Antibody design against a Tobe domain protein

The target is a Tobe domain protein from Bacteroidota: MNILTGKITAIEVSGSLSLVTAVAEDVVLKSIVIETPETASYLQEGRPVKLLFKETEVIIGVGNLSNISLQNRIAGTVSSIEKGSLISRLVINTRLGEIVSVITTRAVEQLNIDINAEVKAMIKTNEMMLSE

The starting antibody Fv, numbered sequentially along each chain (H: heavy, L: light; target residues are unprefixed): VH: EVQLQESGPSLVKPSQTLSLTCSVTGDSKTIPWVSWIRKFPGNKLEYMGYINYNGHTGYHPSLKSRISITRDTSKNQHYLQLSSVTTEDTATYYCANAFGEYWGEGTLVTVSA VL: DIVLTQSPATLSVTPGDSVSLSCRASQSVGDYLHWYQQKSHESPRLLIKYASQSVSGIPSRFSGSGSGTDFTLSINSVETEDFGMYFCQQLYSAIETFGGGTKLEIK

Folding the sequences together gives this model.
């Protein structure tokens, strides 16, 4: 489980859903939650929040990523790769600390990912969770 | 690495408006959240308020009637205005990012007749 | 406002001593508490984030503990460059607050 801390900068409510925008260090991140400021008191601008996402939900991008709908993008460099026969575990050094991604070994090979590769760790807004 | 620097007058007369600039330079010129903090004589720190990337602000309740925090995204500058100052507003003024990893050097502002 | 009470106000020690600085909050702030060092004529320097997390570039002799209302900054084997002011800051509320500080001085 990857865990970051952010400050809430915006909350857009539609029914029982909120699109929550937070800043973590100097990176803007977004999460969709089934909570509103009326049902969850921590959902207020300026309040801190934990941003949680599974290692298996971190998509690794290399090169030109301009035409992809993913809104959460964190630049970093690969610091370690644990290659298995089917699954590989990558550690990405970022401005937000270490982020772990678990992707297929075939994807690592197809993208030519080595130690020190410049990558983007990407997470869907609906796979970003919030906690107090 | 990001660098923050405060600038503005060091002496302001009572009843005037104090105006300070926070300039952002370095690896990332965009900081999504800038806070203003001041340190009074006697080492008391006060969080004054913030502005985030979407222009939203939050102010300390005791300052709300006198404070304005604004920004110019094209210049990577953030501005503090504090109106109707008194000698009690004499302090060192800092800008900082959201979680206090980066602080400006601070600027001493003296309010004196 | 969330009030942070730091104690002691002044702590006089000899280099090599180990010390603990206290910060007590008027209500729970979870782990949203930072520790800073500030030397004369310098800006605050972040030492510990989120009560107990290390900060890159900070010597390992600095450590933090606690949660909720009671927090401790520990300095194992104080060095001469460690003398100065130490502040805690709560980030639980949108309008943050700071403690009154502890002055660490040479005996």
């Amino acid at each position: 489980m990857n865990i970051l801390t952010g400050k809430i900068t915006a909350i857009e409510v539609s029914g029982s859903l909120s699109l929550v925008t937070a800043v973590a260090e100097d990176v803007v991140l977004k999460s969709i939650v089934i909570e509103t400021p009326e049902t969850a008191s921590y959902l207020q601008e300026g309040r801190p929040v934990k941003l949680l996402f599974k290692e298996t939900e971190v998509i690794i991008g290399v090169g030109n990523l301009s035409n992809i709908s993913l809104q959460n993008r964190i630049a970093g460099t690969v610091s370690s790769i644990e290659k298995g026969s089917l699954i590989s575990r990558l550690v990405i050094n970022t401005r937000l600390g270490e982020i772990v991604s678990v992707i297929t070994t075939r994807a690592v090979e197809q993208l030519n990912i080595d130690i020190n590769a410049e990558v983007k760790a990407m997470i869907k807004t609906n796979e970003m969770m919030l906690s107090e | 690495e990001v660098q923050l620097q405060e600038s503005g007058p060091s002496l302001v007369k009572p009843s005037q408006t104090l105006s300070l600039t926070c300039s952002v330079t370095g690896d990332s010129k965009t900081i999504p959240w800038v806070s203003w903090i001041r340190k009074f004589p006697g080492n008391k720190l006060e969080y004054m308020g913030y502005i985030n990337y979407n222009g939203h602000t939050g102010y300390h309740p005791s300052l709300k009637s006198r404070i304005s925090i604004t920004r110019d995204t094209s210049k990577n500058q953030h501005y503090l205005q504090l109106s109707s100052v008194t000698t009690e507003d004499t302090a060192t003024y800092y800008c900082a990012n959201a979680f206090g990893e980066y602080w400006g050097e601070g600027t001493l502002v003296t309010v004196s007749a | 406002d969330i009030v942070l009470t730091q104690s002691p106000a002044t702590l006089s020690v000899t280099p090599g001593d180990s010390v603990s600085l206290s910060c007590r909050a008027s209500q729970s702030v979870g782990d949203y508490l930072h520790w800073y060092q500030q030397k004369s004529h310098e800006s605050p320097r972040l030492l510990i984030k989120y009560a107990s997390q290390s900060v890159s570039g900070i010597p390992s002799r600095f450590s933090g503990s606690g949660s909720g209302t009671d927090f401790t900054l520990s300095i194992n084997s104080v060095e001469t460059e460690d003398f100065g002011m130490y502040f805690c800051q709560q980030l639980y509320s949108a309008i943050e607050t700071f403690g009154g500080g502890t002055k660490l001085e040479i005996k």

All structures and binding changes here are computational predictions, not observations.

What does H:p.Tyr50Trp/H:p.Asn97Gly/H:p.Phe99Pro do to the starting reference? H:Tyr50 hydrogen-bonds to Glu45, H:Asn97 has no stable contact, and H:Phe99, in CDR-H3, covers Thr5, Gly6 and Lys7. Predicted affinity decreases. Tryptophan meets Glu45 and Gly46 without the hydrogen bond, and proline only grazes Lys7; either loss could be responsible.

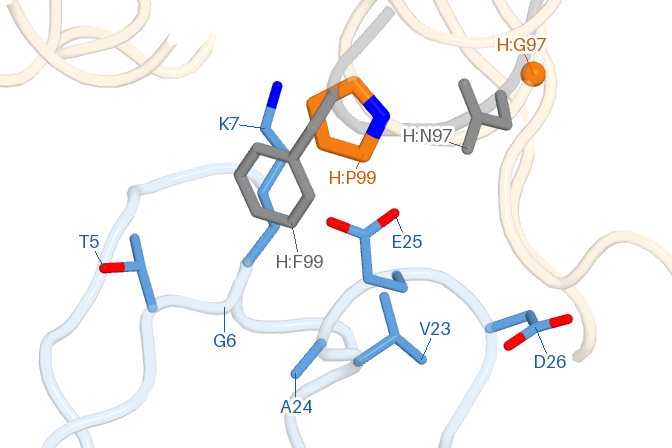
H:p.Phe99Pro/H:p.Asn97Gly near Lys7 and Glu25, with old side chains gray, new ones orange and target residues blue. Only one of the repeated predictions is pictured each time, with dashes for its possible hydrogen bonds; the text follows the consensus of the predictions, so the two can differ.

What about H:p.Asn52Phe/H:p.Glu101Arg/L:p.Ala94Pro? H:Asn52 touches Thr9 and hydrogen-bonds to Glu45, H:Glu101 sits against Glu25, and L:Ala94 meets Gly46. The modelled interface improves, making this variant the reference. Phenylalanine contacts Lys7 and Thr9, proline also reaches Arg47, and arginine forms a salt bridge with Glu25. Turning repulsion into attraction plausibly helps, though no replacement is isolated.

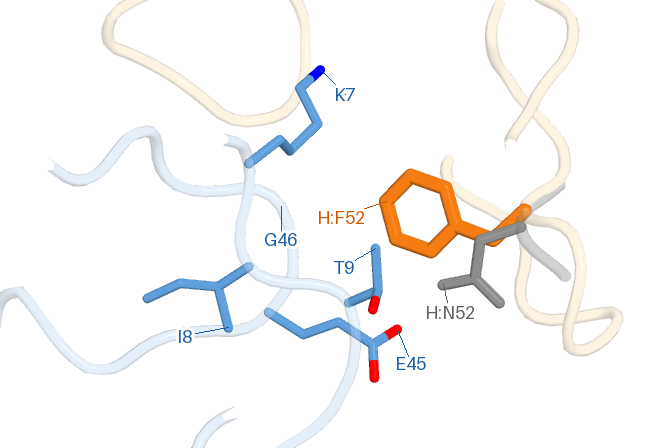
H:p.Asn52Phe beside Lys7, Thr9 and Glu45.

How does H:p.Pro32Met/H:p.Tyr53Phe/L:p.Leu91Ala fare? H:Pro32 rests against Val23 and Asp26, H:Tyr53 touches Val28 and hydrogen-bonds to Thr9, and L:Leu91 grazes Pro48. Predicted affinity is essentially unchanged. Methionine and alanine keep the same partners, while phenylalanine trades the hydrogen bond for contact with Val23, perhaps an even exchange.

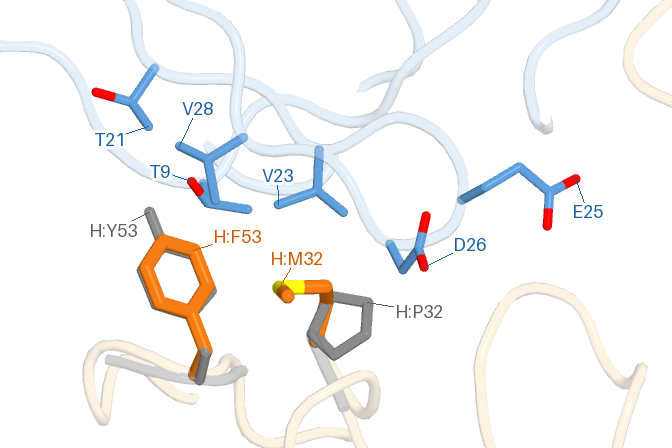
H:p.Tyr53Phe/H:p.Pro32Met near Thr9, Val23 and Asp26.

What follows from H:p.Pro32Leu/H:p.His56Lys? H:Pro32 borders Val23 and Asp26, and H:His56, in CDR-H2, hydrogen-bonds to Glu45. The modelled interface holds steady, so the reference stays. Leucine extends to Val27 and Val28; lysine bridges to Glu45 and bonds to the Thr9 backbone. H:Phe99 loses Glu25, but the contacts do not clearly explain the lack of gain.

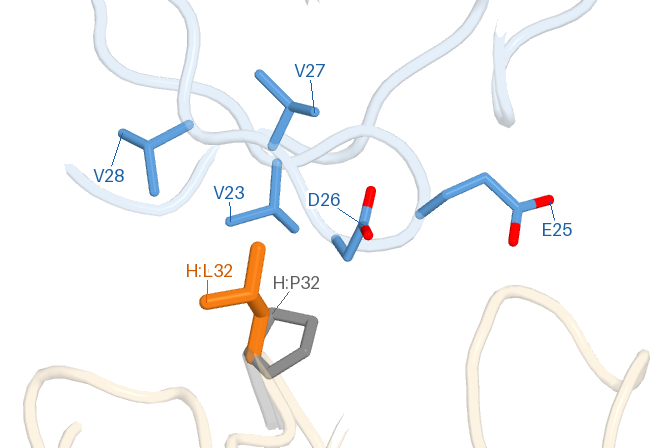
H:p.Pro32Leu beside Val23, Asp26, Val27 and Val28.

Where does H:p.Ser28Ile/H:p.Tyr102Phe/L:p.Tyr50Arg lead? H:Ser28 brushes Asp26, H:Tyr102 has no lasting contact, and L:Tyr50 lies against Thr5. The modelled interface deteriorates. Isoleucine reaches Asp26 and Arg95, and arginine hydrogen-bonds to Thr5 but brings positive charge near Lys50. That repulsion may matter, as may L:Tyr32 losing Thr5 and Lys50.

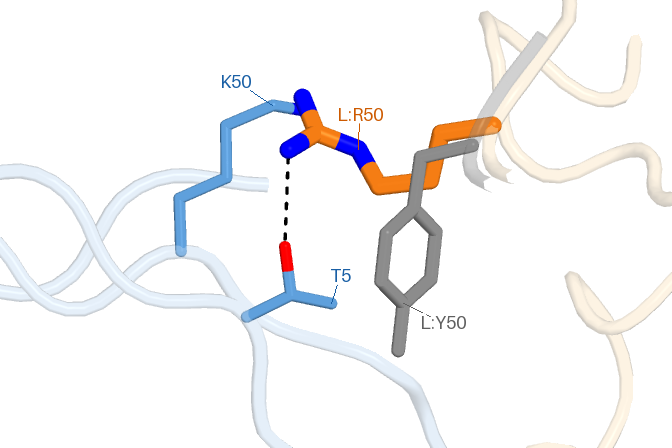
L:p.Tyr50Arg beside Thr5 and Lys50.

What happens with H:p.Trp33Gln/H:p.His56Thr? H:Trp33, in CDR-H1, spans Lys7 and Val23, while H:His56 bonds to Glu45. Predicted affinity decreases. Glutamine hydrogen-bonds to Lys7 but leaves Val23, and threonine hardly reaches Glu45. One polar bond probably cannot repay the lost nonpolar contact and the weakened hold on Glu45.

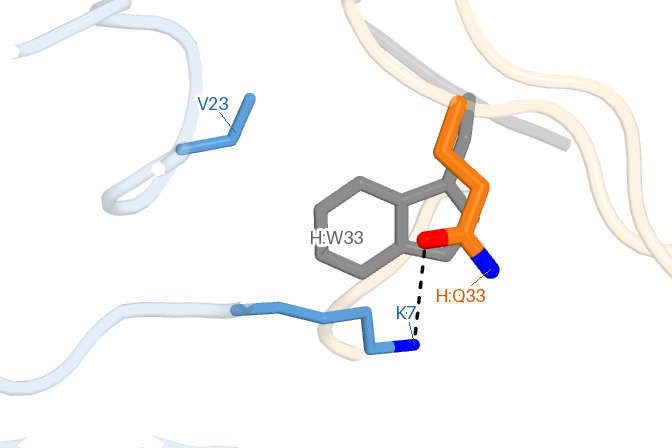
H:p.Trp33Gln beside Lys7 and Val23.

And H:p.Asn54Gly/L:p.Leu91Met/L:p.Tyr92Ala? H:Asn54 hydrogen-bonds to the Thr9 backbone, L:Leu91 skims Pro48, and L:Tyr92, in CDR-L3, holds Arg47 through packing and hydrogen bonds. Predicted affinity decreases sharply. Methionine behaves like leucine, but glycine loses contact and alanine only brushes Arg47 and Pro48. Stripping side chains from both anchors likely explains the drop.

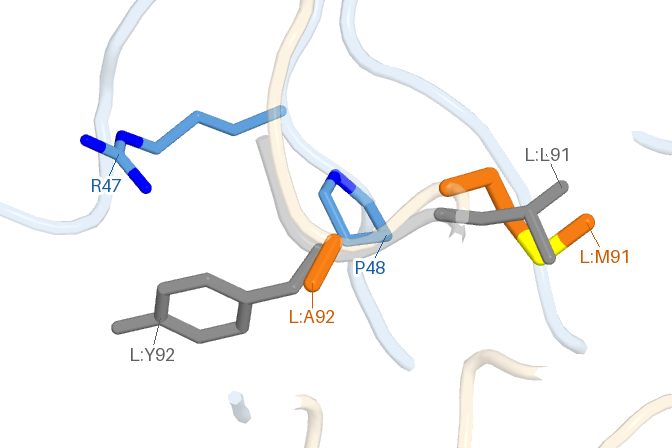
L:p.Tyr92Ala/L:p.Leu91Met beside Arg47 and Pro48.

How about H:p.Trp33Ala/H:p.Phe52Ser/H:p.Phe99Thr? All three original rings touch Lys7, and together they also cover Gly6, Thr9 and Val23 through Glu25. The modelled interface deteriorates greatly. Serine bonds to the Thr9 backbone, alanine grazes Thr9, and threonine keeps only Glu25. These small residues apparently cannot enclose the long hydrocarbon stem of Lys7.

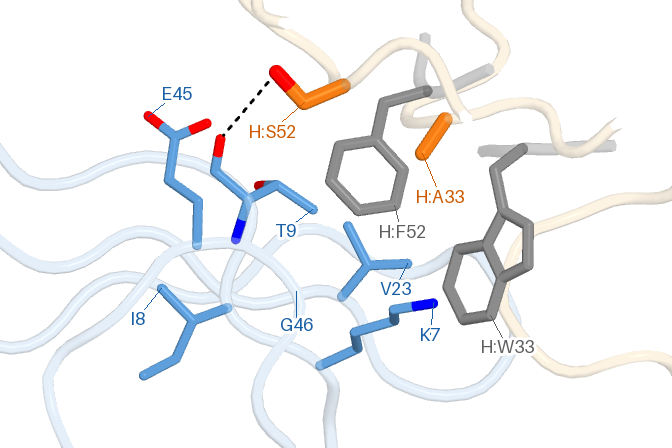
H:p.Phe52Ser/H:p.Trp33Ala near Lys7, Thr9 and Val23.

What is the effect of L:p.Asp31Gln/L:p.Pro94Gln? L:Asp31, in CDR-L1, forms a salt bridge with Lys50, and L:Pro94 nestles against Gly46 and Arg47. A large decrease in predicted affinity follows. Neutral L:Gln31 scarcely meets Lys50, L:Gln94 retains only Gly46, and L:Tyr92 loses its backbone bond to Arg47. Lost charge pairing and a looser loop may both contribute.

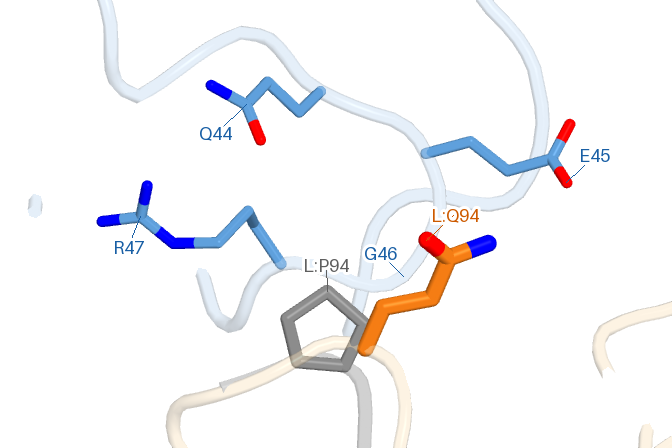
L:p.Pro94Gln beside Gly46 and Arg47.

What comes of H:p.Ser28Thr/H:p.Pro32Ala/H:p.Tyr50Glu/L:p.Tyr50Thr? H:Ser28 and H:Tyr50 lightly touch Asp26 and Gly46, respectively; H:Pro32 meets Val23 and Asp26, and L:Tyr50 meets Thr5. The modelled interface deteriorates markedly. H:Ala32 and L:Thr50 keep their partners, and glutamate gains a salt bridge with Lys7. However, L:Tyr92 loses its hydrogen bonds to Arg47 and L:Pro94 leaves Gly46, suggesting an indirect disturbance of CDR-L3.

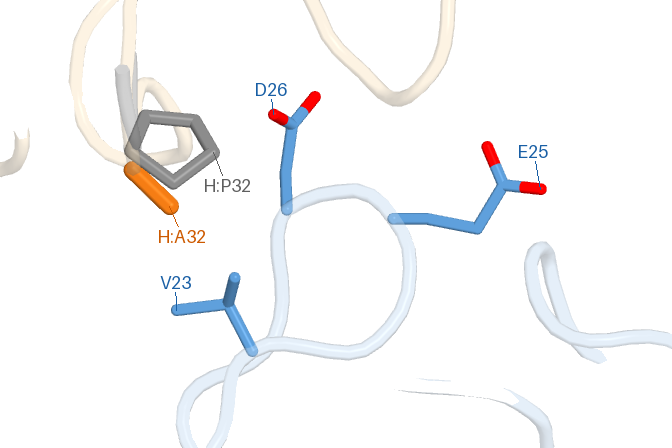
H:p.Pro32Ala near Val23, Glu25 and Asp26.

How does H:p.Thr30Arg/H:p.Pro32Leu/H:p.Ala98Gly/L:p.Leu91Asp compare? H:Thr30 has no regular partner, H:Pro32 touches Val23 and Asp26, H:Ala98 grazes Glu25, and L:Leu91 grazes Pro48. Predicted affinity increases, and this becomes the reference. Arginine bridges to Asp26 despite nearby Arg95, and leucine adds Val27; glycine and aspartate make little or no contact. The new charge pair may outweigh the loss of the L:Glu96 bridge to Lys7.

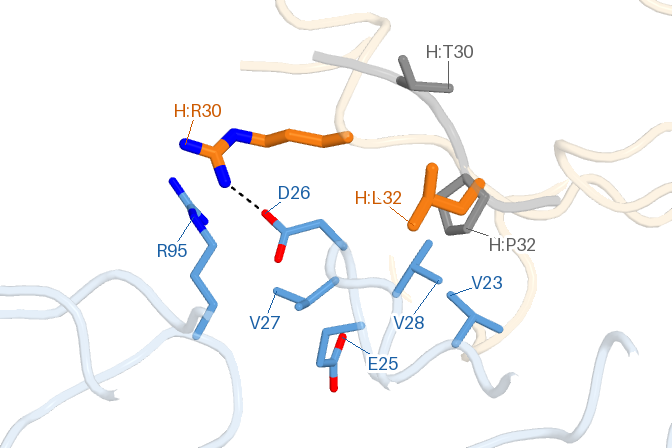
H:p.Pro32Leu/H:p.Thr30Arg near Asp26, Val27 and Arg95.

What does H:p.Leu32Phe/H:p.Asn54Phe/H:p.Phe99Ser/H:p.Arg101Tyr bring? H:Leu32 contacts Val23, Asp26 and Val27, H:Asn54 bonds to Thr9, H:Phe99 covers Val23 through Glu25, and H:Arg101 pairs with Glu25. Predicted affinity decreases steeply. The antibody cannot be placed reliably, so its new contacts are unknown. Removing a charge pair, a hydrogen-bonding amide and a central ring together may be too disruptive.

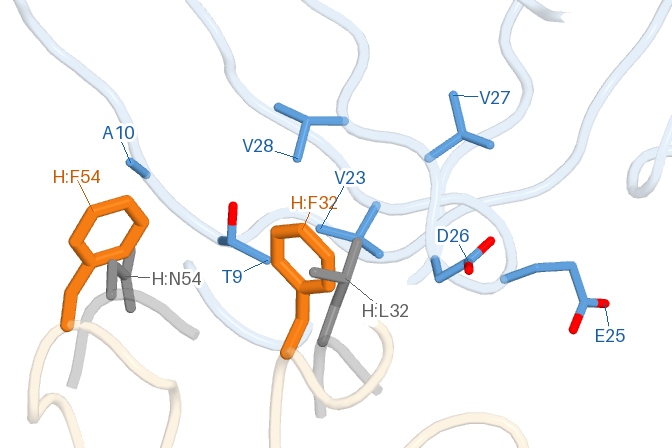
H:p.Leu32Phe/H:p.Asn54Phe near Thr9, Val23 and Asp26.

What about H:p.Lys29Ser/H:p.Arg30Asn/H:p.Trp33Phe/H:p.Phe52Leu? H:Lys29 has no steady partner, H:Arg30 bridges to Asp26, H:Trp33 touches Lys7, and H:Phe52 touches Lys7 and Thr9. The modelled interface deteriorates. Phenylalanine keeps Lys7 and leucine only Thr9, while asparagine meets Asp26 without a charge to complement it. The missing salt bridge is a plausible cause.

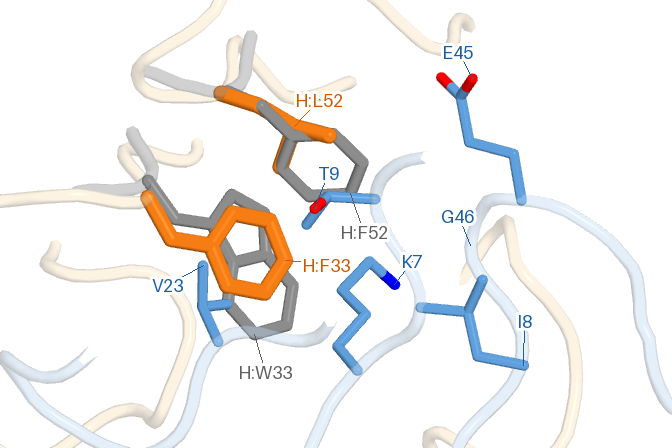
H:p.Phe52Leu/H:p.Trp33Phe near Lys7, Thr9 and Val23.

What happens with H:p.Trp33Ile/H:p.His56Lys? H:Trp33 lies against Lys7, and H:His56 hydrogen-bonds to Glu45 and the Thr9 backbone. Predicted affinity increases, giving a new reference. Isoleucine contacts both Lys7 and Val23, lysine bridges to Glu45, and H:Gly98 and H:Phe99 engage Lys7. A compact nonpolar side chain may let CDR-H3 settle closer. The same lysine brought no net gain in an earlier pairing, but neither replacement is tested alone.

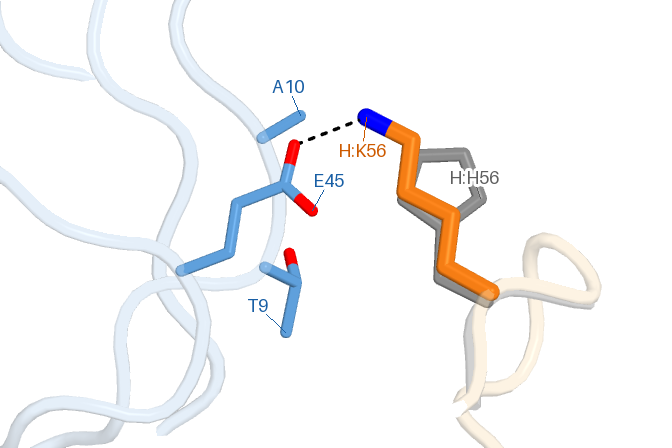
H:p.His56Lys near Thr9, Ala10 and Glu45.

The best design overall is this last variant, with a confidently modelled interface and far higher predicted affinity than the start: VH: EVQLQESGPSLVKPSQTLSLTCSVTGDSKRILIVSWIRKFPGNKLEYMGYIFYNGKTGYHPSLKSRISITRDTSKNQHYLQLSSVTTEDTATYYCANGFGRYWGEGTLVTVSA VL: DIVLTQSPATLSVTPGDSVSLSCRASQSVGDYLHWYQQKSHESPRLLIKYASQSVSGIPSRFSGSGSGTDFTLSINSVETEDFGMYFCQQDYSPIETFGGGTKLEIK

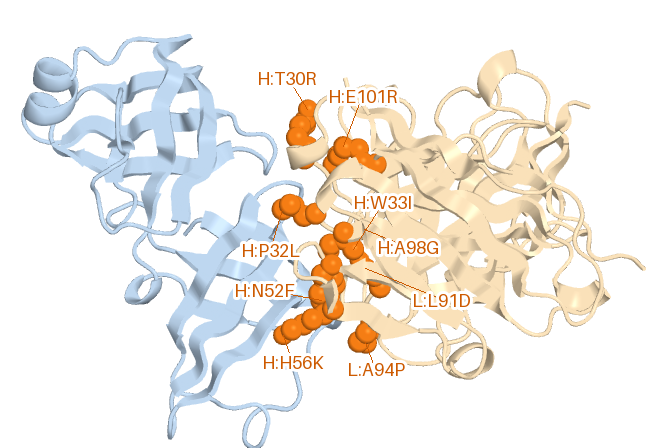
The final complex, target pale blue and binder pale orange, with changed side chains as orange spheres.

What does this target want from a binder? The predictions favor complementary charges: H:Arg30, H:Lys56 and H:Arg101 facing Asp26, Glu45 and Glu25, L:Asp31 facing Lys50, and L:Asp91 and L:Glu96 facing Lys7. They favor nonpolar or aromatic coverage of the strands bearing Lys7, Thr9 and Val23, supplied by H:Leu32, H:Ile33, H:Phe52, H:Tyr53 and H:Phe99. H:Asn54 and H:Gly98 add hydrogen bonds, L:Tyr92 and L:Pro94 hold Arg47, and L:Tyr32 and L:Tyr50 cover Thr5.

Although replacements were always tested in groups, the predictions argue against tiny or polar residues in the nonpolar center, positive charge near Lys50, and anything that breaks the salt bridges or loosens the hold on Arg47.